The target is a GIY-YIG nuclease family protein from Austwickia, possibly a single domain of it.

Target sequence: MTGHVGEHPYRGFTPRAGIYSITCQRTGKTYVGCTDHLVGAMNGHRFKLANGMHPNRVMQADYDAYGDTAFDYSIHDEIAAEEYADTSIADLDALRDLWVDQLGLDEGRTY

Starting antibody Fv, with heavy (HC) and light (LC) chains each numbered sequentially: VH: EVQLVESGGGLVQPGGSLRLSCAASGFTISFYTTHWVRQAPGKGLEWVAYIGLFDGRIDYADSVKGRFTISADTSKNTAYLQMNSLRAEDTAVYYCARSDPRDFDFPPSYFDYWGQGTLVTVSS VL: DIQMTQSPSSLSASVGDRVTITCRASQDIRNYLAWYQQKPGKAPKLLIYSASSLYSGVPSRFSGSGSGTDFTLTISSLQPEDFATYYCQQYRYKPSTFGQGTKVEIK

Predicted starting complex, target first:
Amino acid sequence: MTGHVGEHPYRGFTPRAGIYSITCQRTGKTYVGCTDHLVGAMNGHRFKLANGMHPNRVMQADYDAYGDTAFDYSIHDEIAAEEYADTSIADLDALRDLWVDQLGLDEGRTY
Amino acid sequence: EVQLVESGGGLVQPGGSLRLSCAASGFTISFYTTHWVRQAPGKGLEWVAYIGLFDGRIDYADSVKGRFTISADTSKNTAYLQMNSLRAEDTAVYYCARSDPRDFDFPPSYFDYWGQGTLVTVSS
Amino acid sequence: DIQMTQSPSSLSASVGDRVTITCRASQDIRNYLAWYQQKPGKAPKLLIYSASSLYSGVPSRFSGSGSGTDFTLTISSLQPEDFATYYCQQYRYKPSTFGQGTKVEIK
Repeated sequence: MTGHVGEHPYRGFTPRAGIYSITCQRTGKTYVGCTDHLVGAMNGHRFKLANGMHPNRVMQADYDAYGDTAFDYSIHDEIAAEEYADTSIADLDALRDLWVDQLGLDEGRTY
Repeated sequence: EVQLVESGGGLVQPGGSLRLSCAASGFTISFYTTHWVRQAPGKGLEWVAYIGLFDGRIDYADSVKGRFTISADTSKNTAYLQMNSLRAEDTAVYYCARSDPRDFDFPPSYFDYWGQGTLVTVSS
Repeated sequence: DIQMTQSPSSLSASVGDRVTITCRASQDIRNYLAWYQQKPGKAPKLLIYSASSLYSGVPSRFSGSGSGTDFTLTISSLQPEDFATYYCQQYRYKPSTFGQGTKVEIK
């Protein structure tokens, strides 16, 4: 994104909260996230990977080796932001942990 | 060397407008979150707004929502705070601050670099 | 909003003293807690992040501890340049909030 960002006084969409994952199809490693802004979180990962600046060094190395097309982004649970207003961050953390278990992830298969 | 330099503060009447600038150097603002944090004279710190260019996130404190707009110009490596409908309680030193969000899920974070601040006085 | 309560609001101490400042969150913030030092007329400076991690360039006499709701900043041997106001900040929940500050004064 270049030029002026955020100059408009209002936005046309409501962020959606939820649980997402990012899997490298070549290594099978998965990142599971929880967030109050699904599109923003996933765009953040894409942006930093594309620019070589991702804080997870293993994930960045896989991206450098296999490219963007090896990475699969999935949404697992989704809540409209106005409904999320009554859900605590602790509840989302717990839901993420349940998805890590449901996906069968251990340290060797997790980013 | 990482630096943030605020400008644009001054004296303004209630109901007036002011635009603050935060010029960044030594890093690219697109890879960090940029925040405005204010401090009323003799008081503590209050978070005001942030913009995360890398993830498209913008948010505001309830006290300024609808009146203030945060924005950025990546070609100038500069963030802005447009302040409209100013009130006496908006009188403060306004700092811009940088955060390196390592958690994409909930990007409010700690502020590793701050500018020197710019004073906004809202008074008749 | 998460309320951050610092204790004490102010204290007087001598150079060489061990100083302890506490910060309490109104709910569990795990280790998402930072400490800042602010001198009059200056911007805050980061001292500690993640409750106990010392920021680069900060003297080792500063340390942080705690998790959950109760946190402590310790200055093991107060120096003349440490007379300042100290703030804690939680950054787990929106909006990020600060404690009211603790002023450390020369005795």

All structures and binding effects here are computed, and experiments would be needed to confirm them.

The first variant is HC I58V, at a CDR-H2 position with no steady target contact. The change is predicted to be neutral, so the starting design remains the current lead. Valine makes no steady contact either, and the missing methyl group seems to matter little.

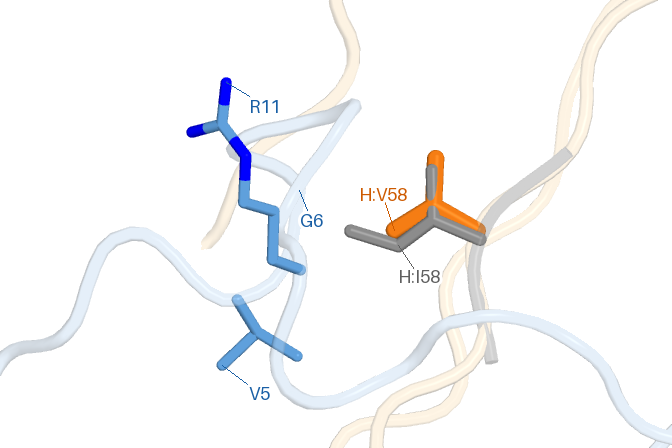
HC I58V near target V5, G6 and R11, with the old side chain gray, the new one orange and target residues blue. Only one of the repeated predictions is pictured each time, with dashes for its possible hydrogen bonds; the description keeps to bonds found in a majority of the models.

HC R57L replaces a CDR-H2 arginine that hydrogen-bonds to target T35 and the H37 backbone and packs against H37. A loss is predicted. The model cannot place this variant reliably, but leucine has no side-chain hydrogen-bond donors, which probably explains the cost.

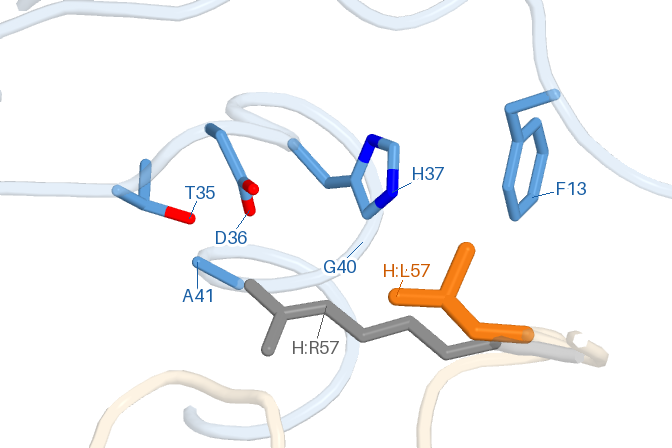
HC R57L beside target T35, D36, H37 and G40.

In HC S30L+L53D, the old CDR-H1 serine only grazes target F47, while the CDR-H2 leucine rests on target V5. The pair is predicted to be deleterious. HC L30 now packs against F47, but HC D53 has no steady contact, and framework HC S71 leaves target E7. Putting a charge beside a nonpolar valine may outweigh the added packing, though the two changes are not separated.

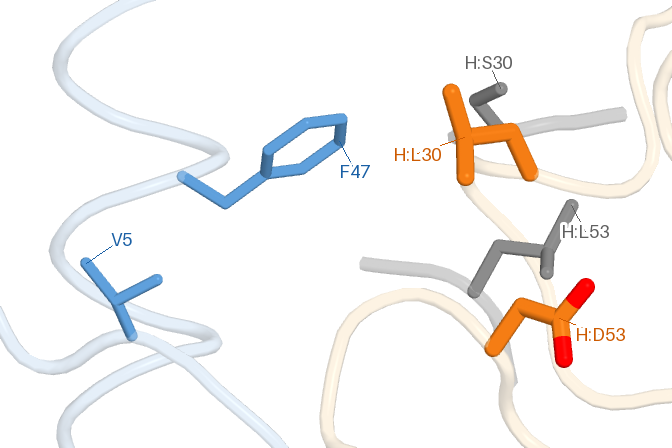
HC S30L+L53D with target F47 and V5.

HC D105L alters a CDR-H3 aspartate that hydrogen-bonds to target Y20, Y31 and the C34 backbone, lies along G33 to T35, and bonds to T35 through its own backbone. The result is a predicted loss, with no reliable binding arrangement. Leucine is similar in size but cannot accept hydrogen bonds from the tyrosine hydroxyls, so polarity appears to matter here.

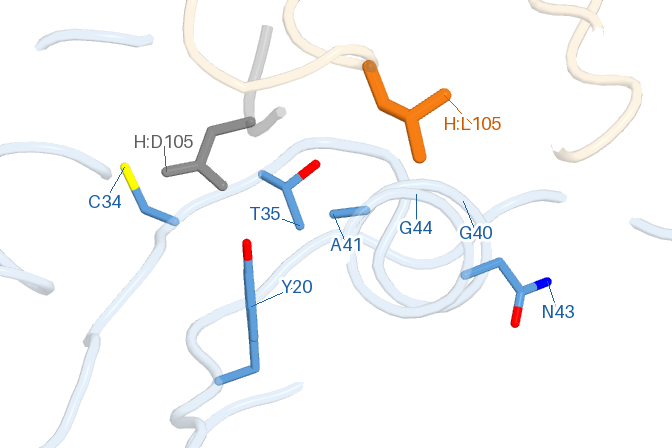
HC D105L laid onto the earlier design's pose, near target Y20, C34 and T35.

HC S30T+LC Y93G combines a change at the serine grazing target F47 with one at a CDR-L3 tyrosine that packs against target I89. A large gain is predicted, and this variant becomes the current lead. Both new residues make only faint contact, and the clearer differences lie elsewhere. HC R57 gains a salt bridge to target D36, LC R92 settles against I89, and HC F106 withdraws from target C34, T35 and D36. Removing the ring may let neighboring loops resettle, but neither change can be credited alone.

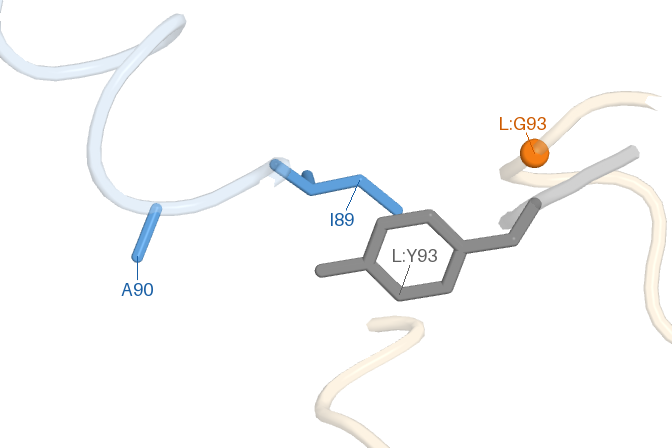
LC Y93G beside target I89 and A90.

HC F31L+F104Y changes two phenylalanines. HC F31, in CDR-H1, covers target F47, N51 and M53 and makes a backbone hydrogen bond to K48. HC F104, in CDR-H3, sits among target A41, G44, H45, K48, H54 and P55. Together the changes are predicted to be deleterious. Leucine keeps only F47 and M53, and tyrosine just brushes K48 and P55. The added hydroxyl may not fit, but either thinned patch could be responsible.

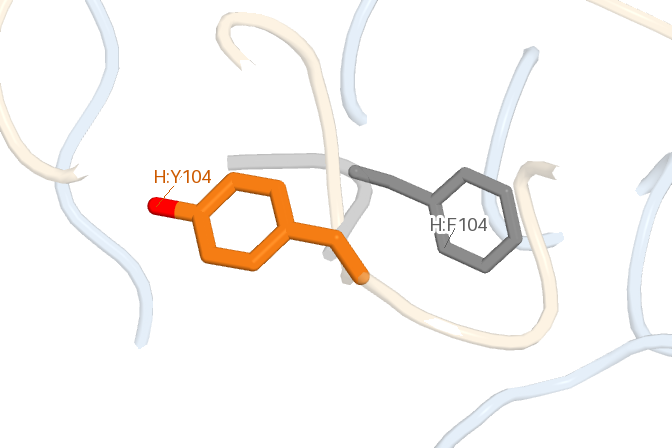
HC F104Y, with the old binder laid onto the new pose and no target residue near enough to be drawn.

HC F104L changes that same CDR-H3 ring, between the target helix and the H54–P55 loop, on its own. It is predicted to be beneficial and joins HC S30T and LC Y93G in the current lead. Leucine keeps H45, K48, H54 and P55 while giving up A41 and G44. HC F54 adds packing on target K48 and HC D105 on target Y31, although HC R57 loses its bond to the target H37 backbone. A smaller hydrophobic group plausibly lets its neighbors sit closer.

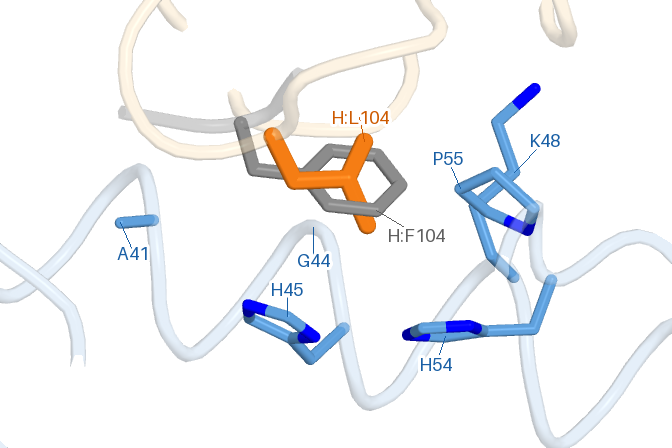
HC F104L among target A41, G44, H45, K48, H54 and P55.

In HC I51L+R57F, the CDR-H2 isoleucine has no steady target contact. The arginine now hydrogen-bonds to target T35, forms a salt bridge with D36 and packs against H37 and G40. The prediction is a large loss. HC L51 makes no steady contact, HC F57 retains only H37, and packing by HC T30 on target F47 and HC F54 on target K48 disappears. The missing polar bonds are the likelier cause, though the leucine may contribute.

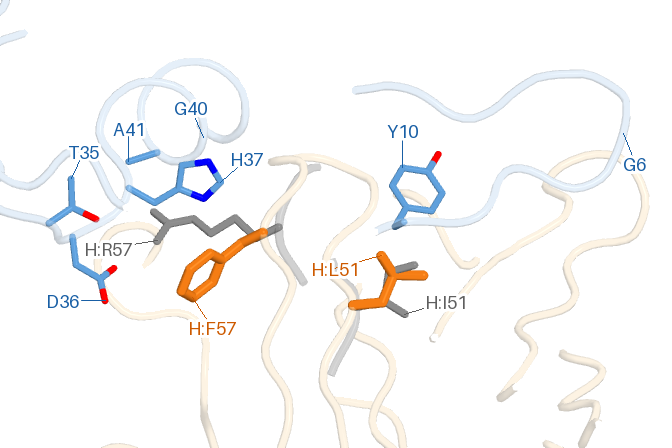
HC I51L+R57F with target T35, D36, H37 and G40 among the nearby residues.

HC R57A trims the arginine that holds target T35 and D36 to a methyl group. This is predicted to be strongly deleterious, and no dependable pose emerges. Alanine adds no bulk, so the cost probably comes from losing the arginine's interactions and not from a clash.

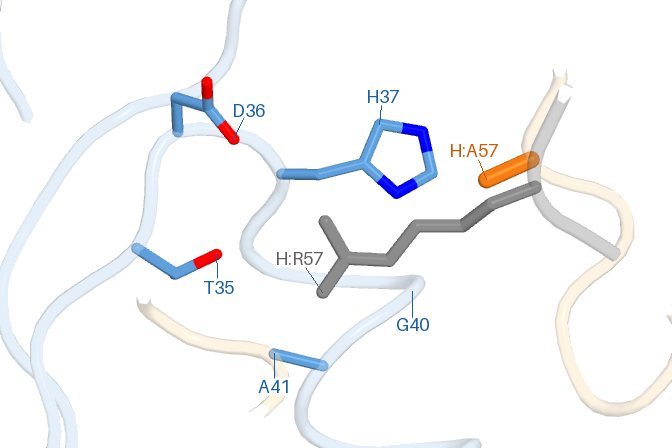
HC R57A facing target T35, D36 and H37.

HC R57T+D103W changes the same arginine along with a CDR-H3 aspartate that only skims target Y31. A large loss is predicted, and the docking is uncertain. Threonine is polar, but uncharged and probably too short to span the arginine's partners. The tryptophan's share cannot be separated.

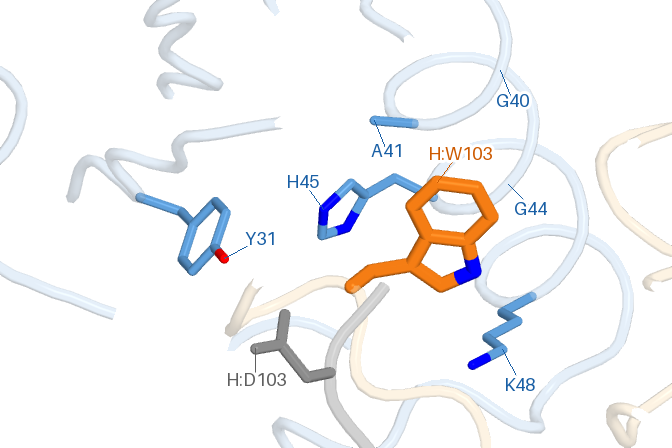
HC D103W near target Y31, G44, H45 and K48.

HC L104S puts a small polar residue where leucine packs against target H45, K48, H54 and P55. The change brings a large predicted loss. Serine touches A41 and G44 and hydrogen-bonds to K48, but the binder shifts, losing the HC R57 salt bridge to target D36 and the HC F31 backbone bond to K48. One new hydrogen bond apparently cannot replace the hydrophobic filling.

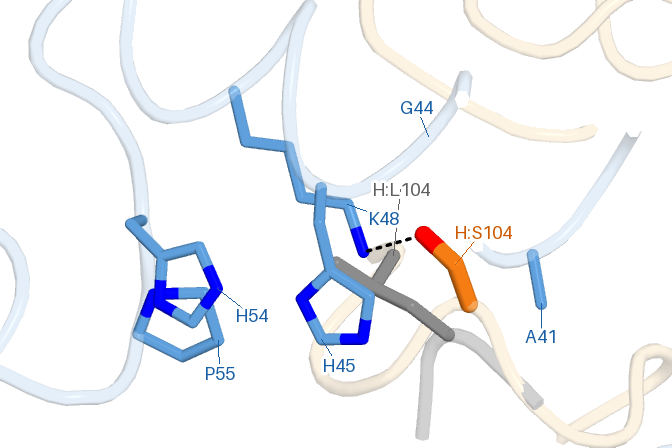
HC L104S among target A41, G44, H45, K48, H54 and P55.

HC F54V+LC R30G changes a CDR-H2 ring lying on target G44, F47 and K48, and a CDR-L1 arginine paired with target D93. The combination is predicted to be strongly deleterious. Valine reaches the same residues, while glycine loses the salt bridge and only grazes target I89. HC L104 also slips off target H54 and P55, though HC D100 gains a salt bridge to K48. Lost charge pairing, thinner packing or both could account for the result.

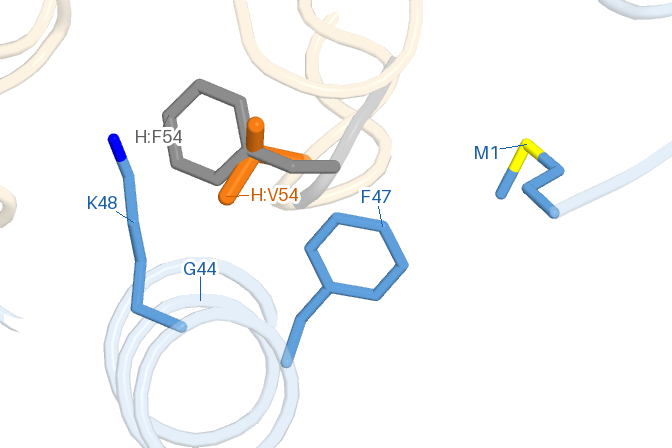
HC F54V against target G44, F47 and K48.

HC R57K keeps the positive charge at the position that engages target T35, D36, H37 and G40. A large loss is predicted, and the variant has no trustworthy pose. Charge alone seems insufficient. Arginine's flat guanidinium can bond to several partners at once and lie against a ring, which lysine's amine does less well.

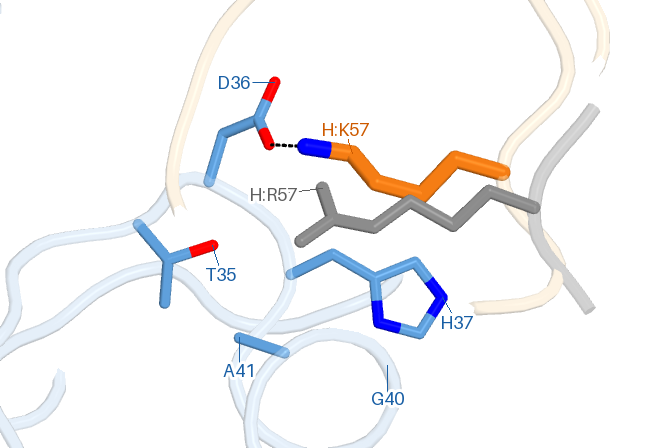
HC R57K beside target T35, D36, H37 and G40.

HC F31D replaces the ring covering target F47, N51 and M53 with a carboxylate. It is predicted to be deleterious. The backbone bond to target K48 and the contact with M53 survive, and HC D100 gains a salt bridge to K48, but packing on F47 and N51 is gone. This largely nonpolar patch probably suits a broad hydrophobic side chain.

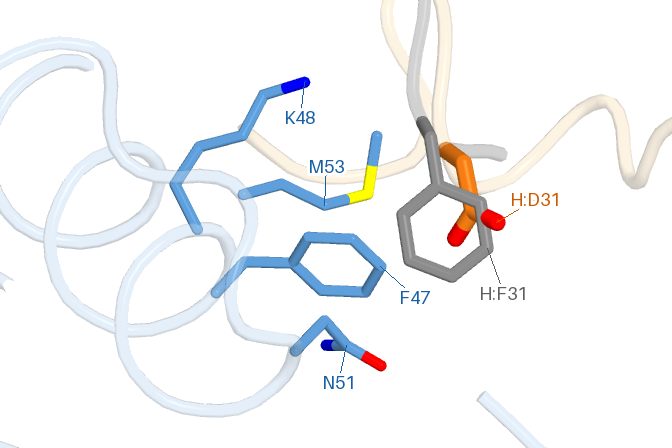
HC F31D near target F47, K48, N51 and M53.

HC F54A+D105W changes both the ring on target G44, F47 and K48 and the aspartate bonded to target Y20 and Y31. The pair gives a large predicted loss and cannot be placed reliably. Alanine would cover little of the helix, and tryptophan would crowd a polar site, so either could be at fault.

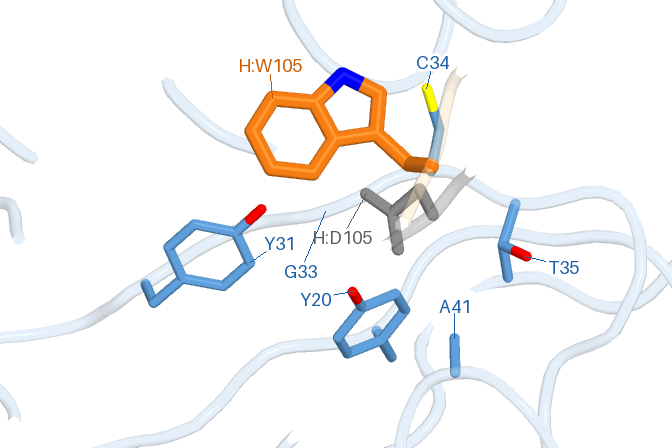
HC D105W among target Y20, Y31, G33, C34 and T35.

HC I51N makes a polar substitution at the CDR-H2 isoleucine that has no steady target contact. A loss is predicted. Asparagine has no steady contact either, so the interface offers no explanation. This position commonly packs into the antibody itself, and a polar group might unsettle the loop carrying HC F54 and R57.

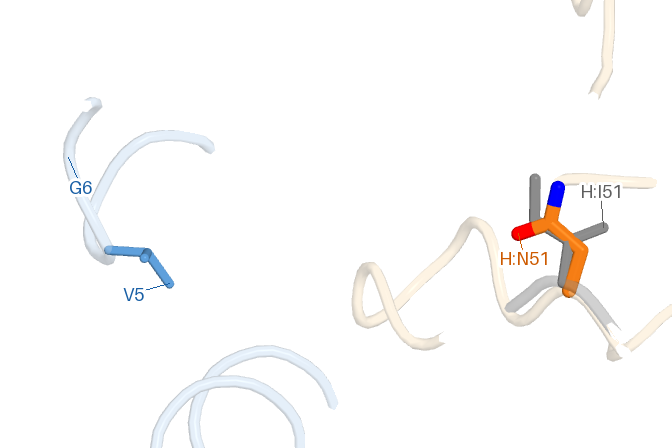
HC I51N with target V5 and G6 nearby.

HC I51V shortens that same noncontacting isoleucine by one carbon. The change is predicted to be neutral, and the current lead stands. Valine also makes no steady target contact, and its branched, nonpolar shape may support the loop equally well.

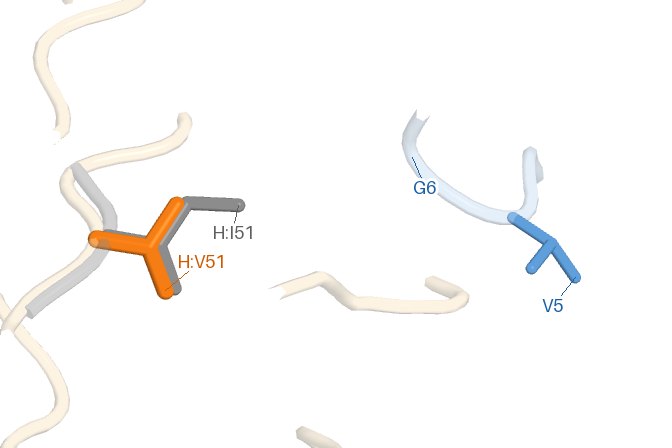
HC I51V with target V5 and G6 nearby.

The best design overall carries HC S30T+F104L and LC Y93G. It shows a large predicted gain over the start and has a confidently modelled interface.

Final sequence: VH: EVQLVESGGGLVQPGGSLRLSCAASGFTITFYTTHWVRQAPGKGLEWVAYIGLFDGRIDYADSVKGRFTISADTSKNTAYLQMNSLRAEDTAVYYCARSDPRDLDFPPSYFDYWGQGTLVTVSS VL: DIQMTQSPSSLSASVGDRVTITCRASQDIRNYLAWYQQKPGKAPKLLIYSASSLYSGVPSRFSGSGSGTDFTLTISSLQPEDFATYYCQQYRGKPSTFGQGTKVEIK

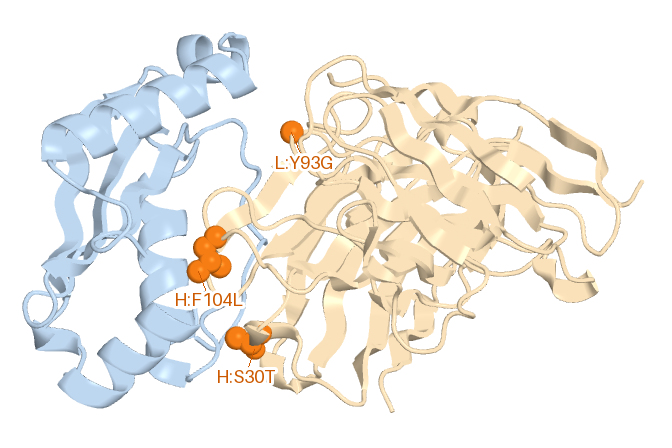
The final complex, with the target pale blue, the binder pale orange and side chains that differ from the start as orange spheres.

The predictions favor a binder that joins specific polar bonds to well-sized hydrophobic packing. On the polar side, they favor arginine at HC 57 for target T35, D36 and H37, and aspartate at HC 105 for target Y20 and Y31. Every variant replacing either is a predicted loss, including lysine for the arginine. LC R30 and R92 pair with target D93, and LC K94 with D36, though none is tested alone.

Around target G44 to P55, the predictions favor phenylalanine at HC 31 and leucine at HC 104, where it does better than phenylalanine and far better than serine. Phenylalanine at HC 54 also looks worth keeping, although it is changed only in pairs. Threonine at HC 30 and glycine at LC 93 are favored as a combination, and HC 51 accepts isoleucine or valine. The things to avoid are small polar or charged groups at the hydrophobic positions, nonpolar replacements at the two polar anchors, and asparagine at HC 51, even though it makes no steady contact with the target.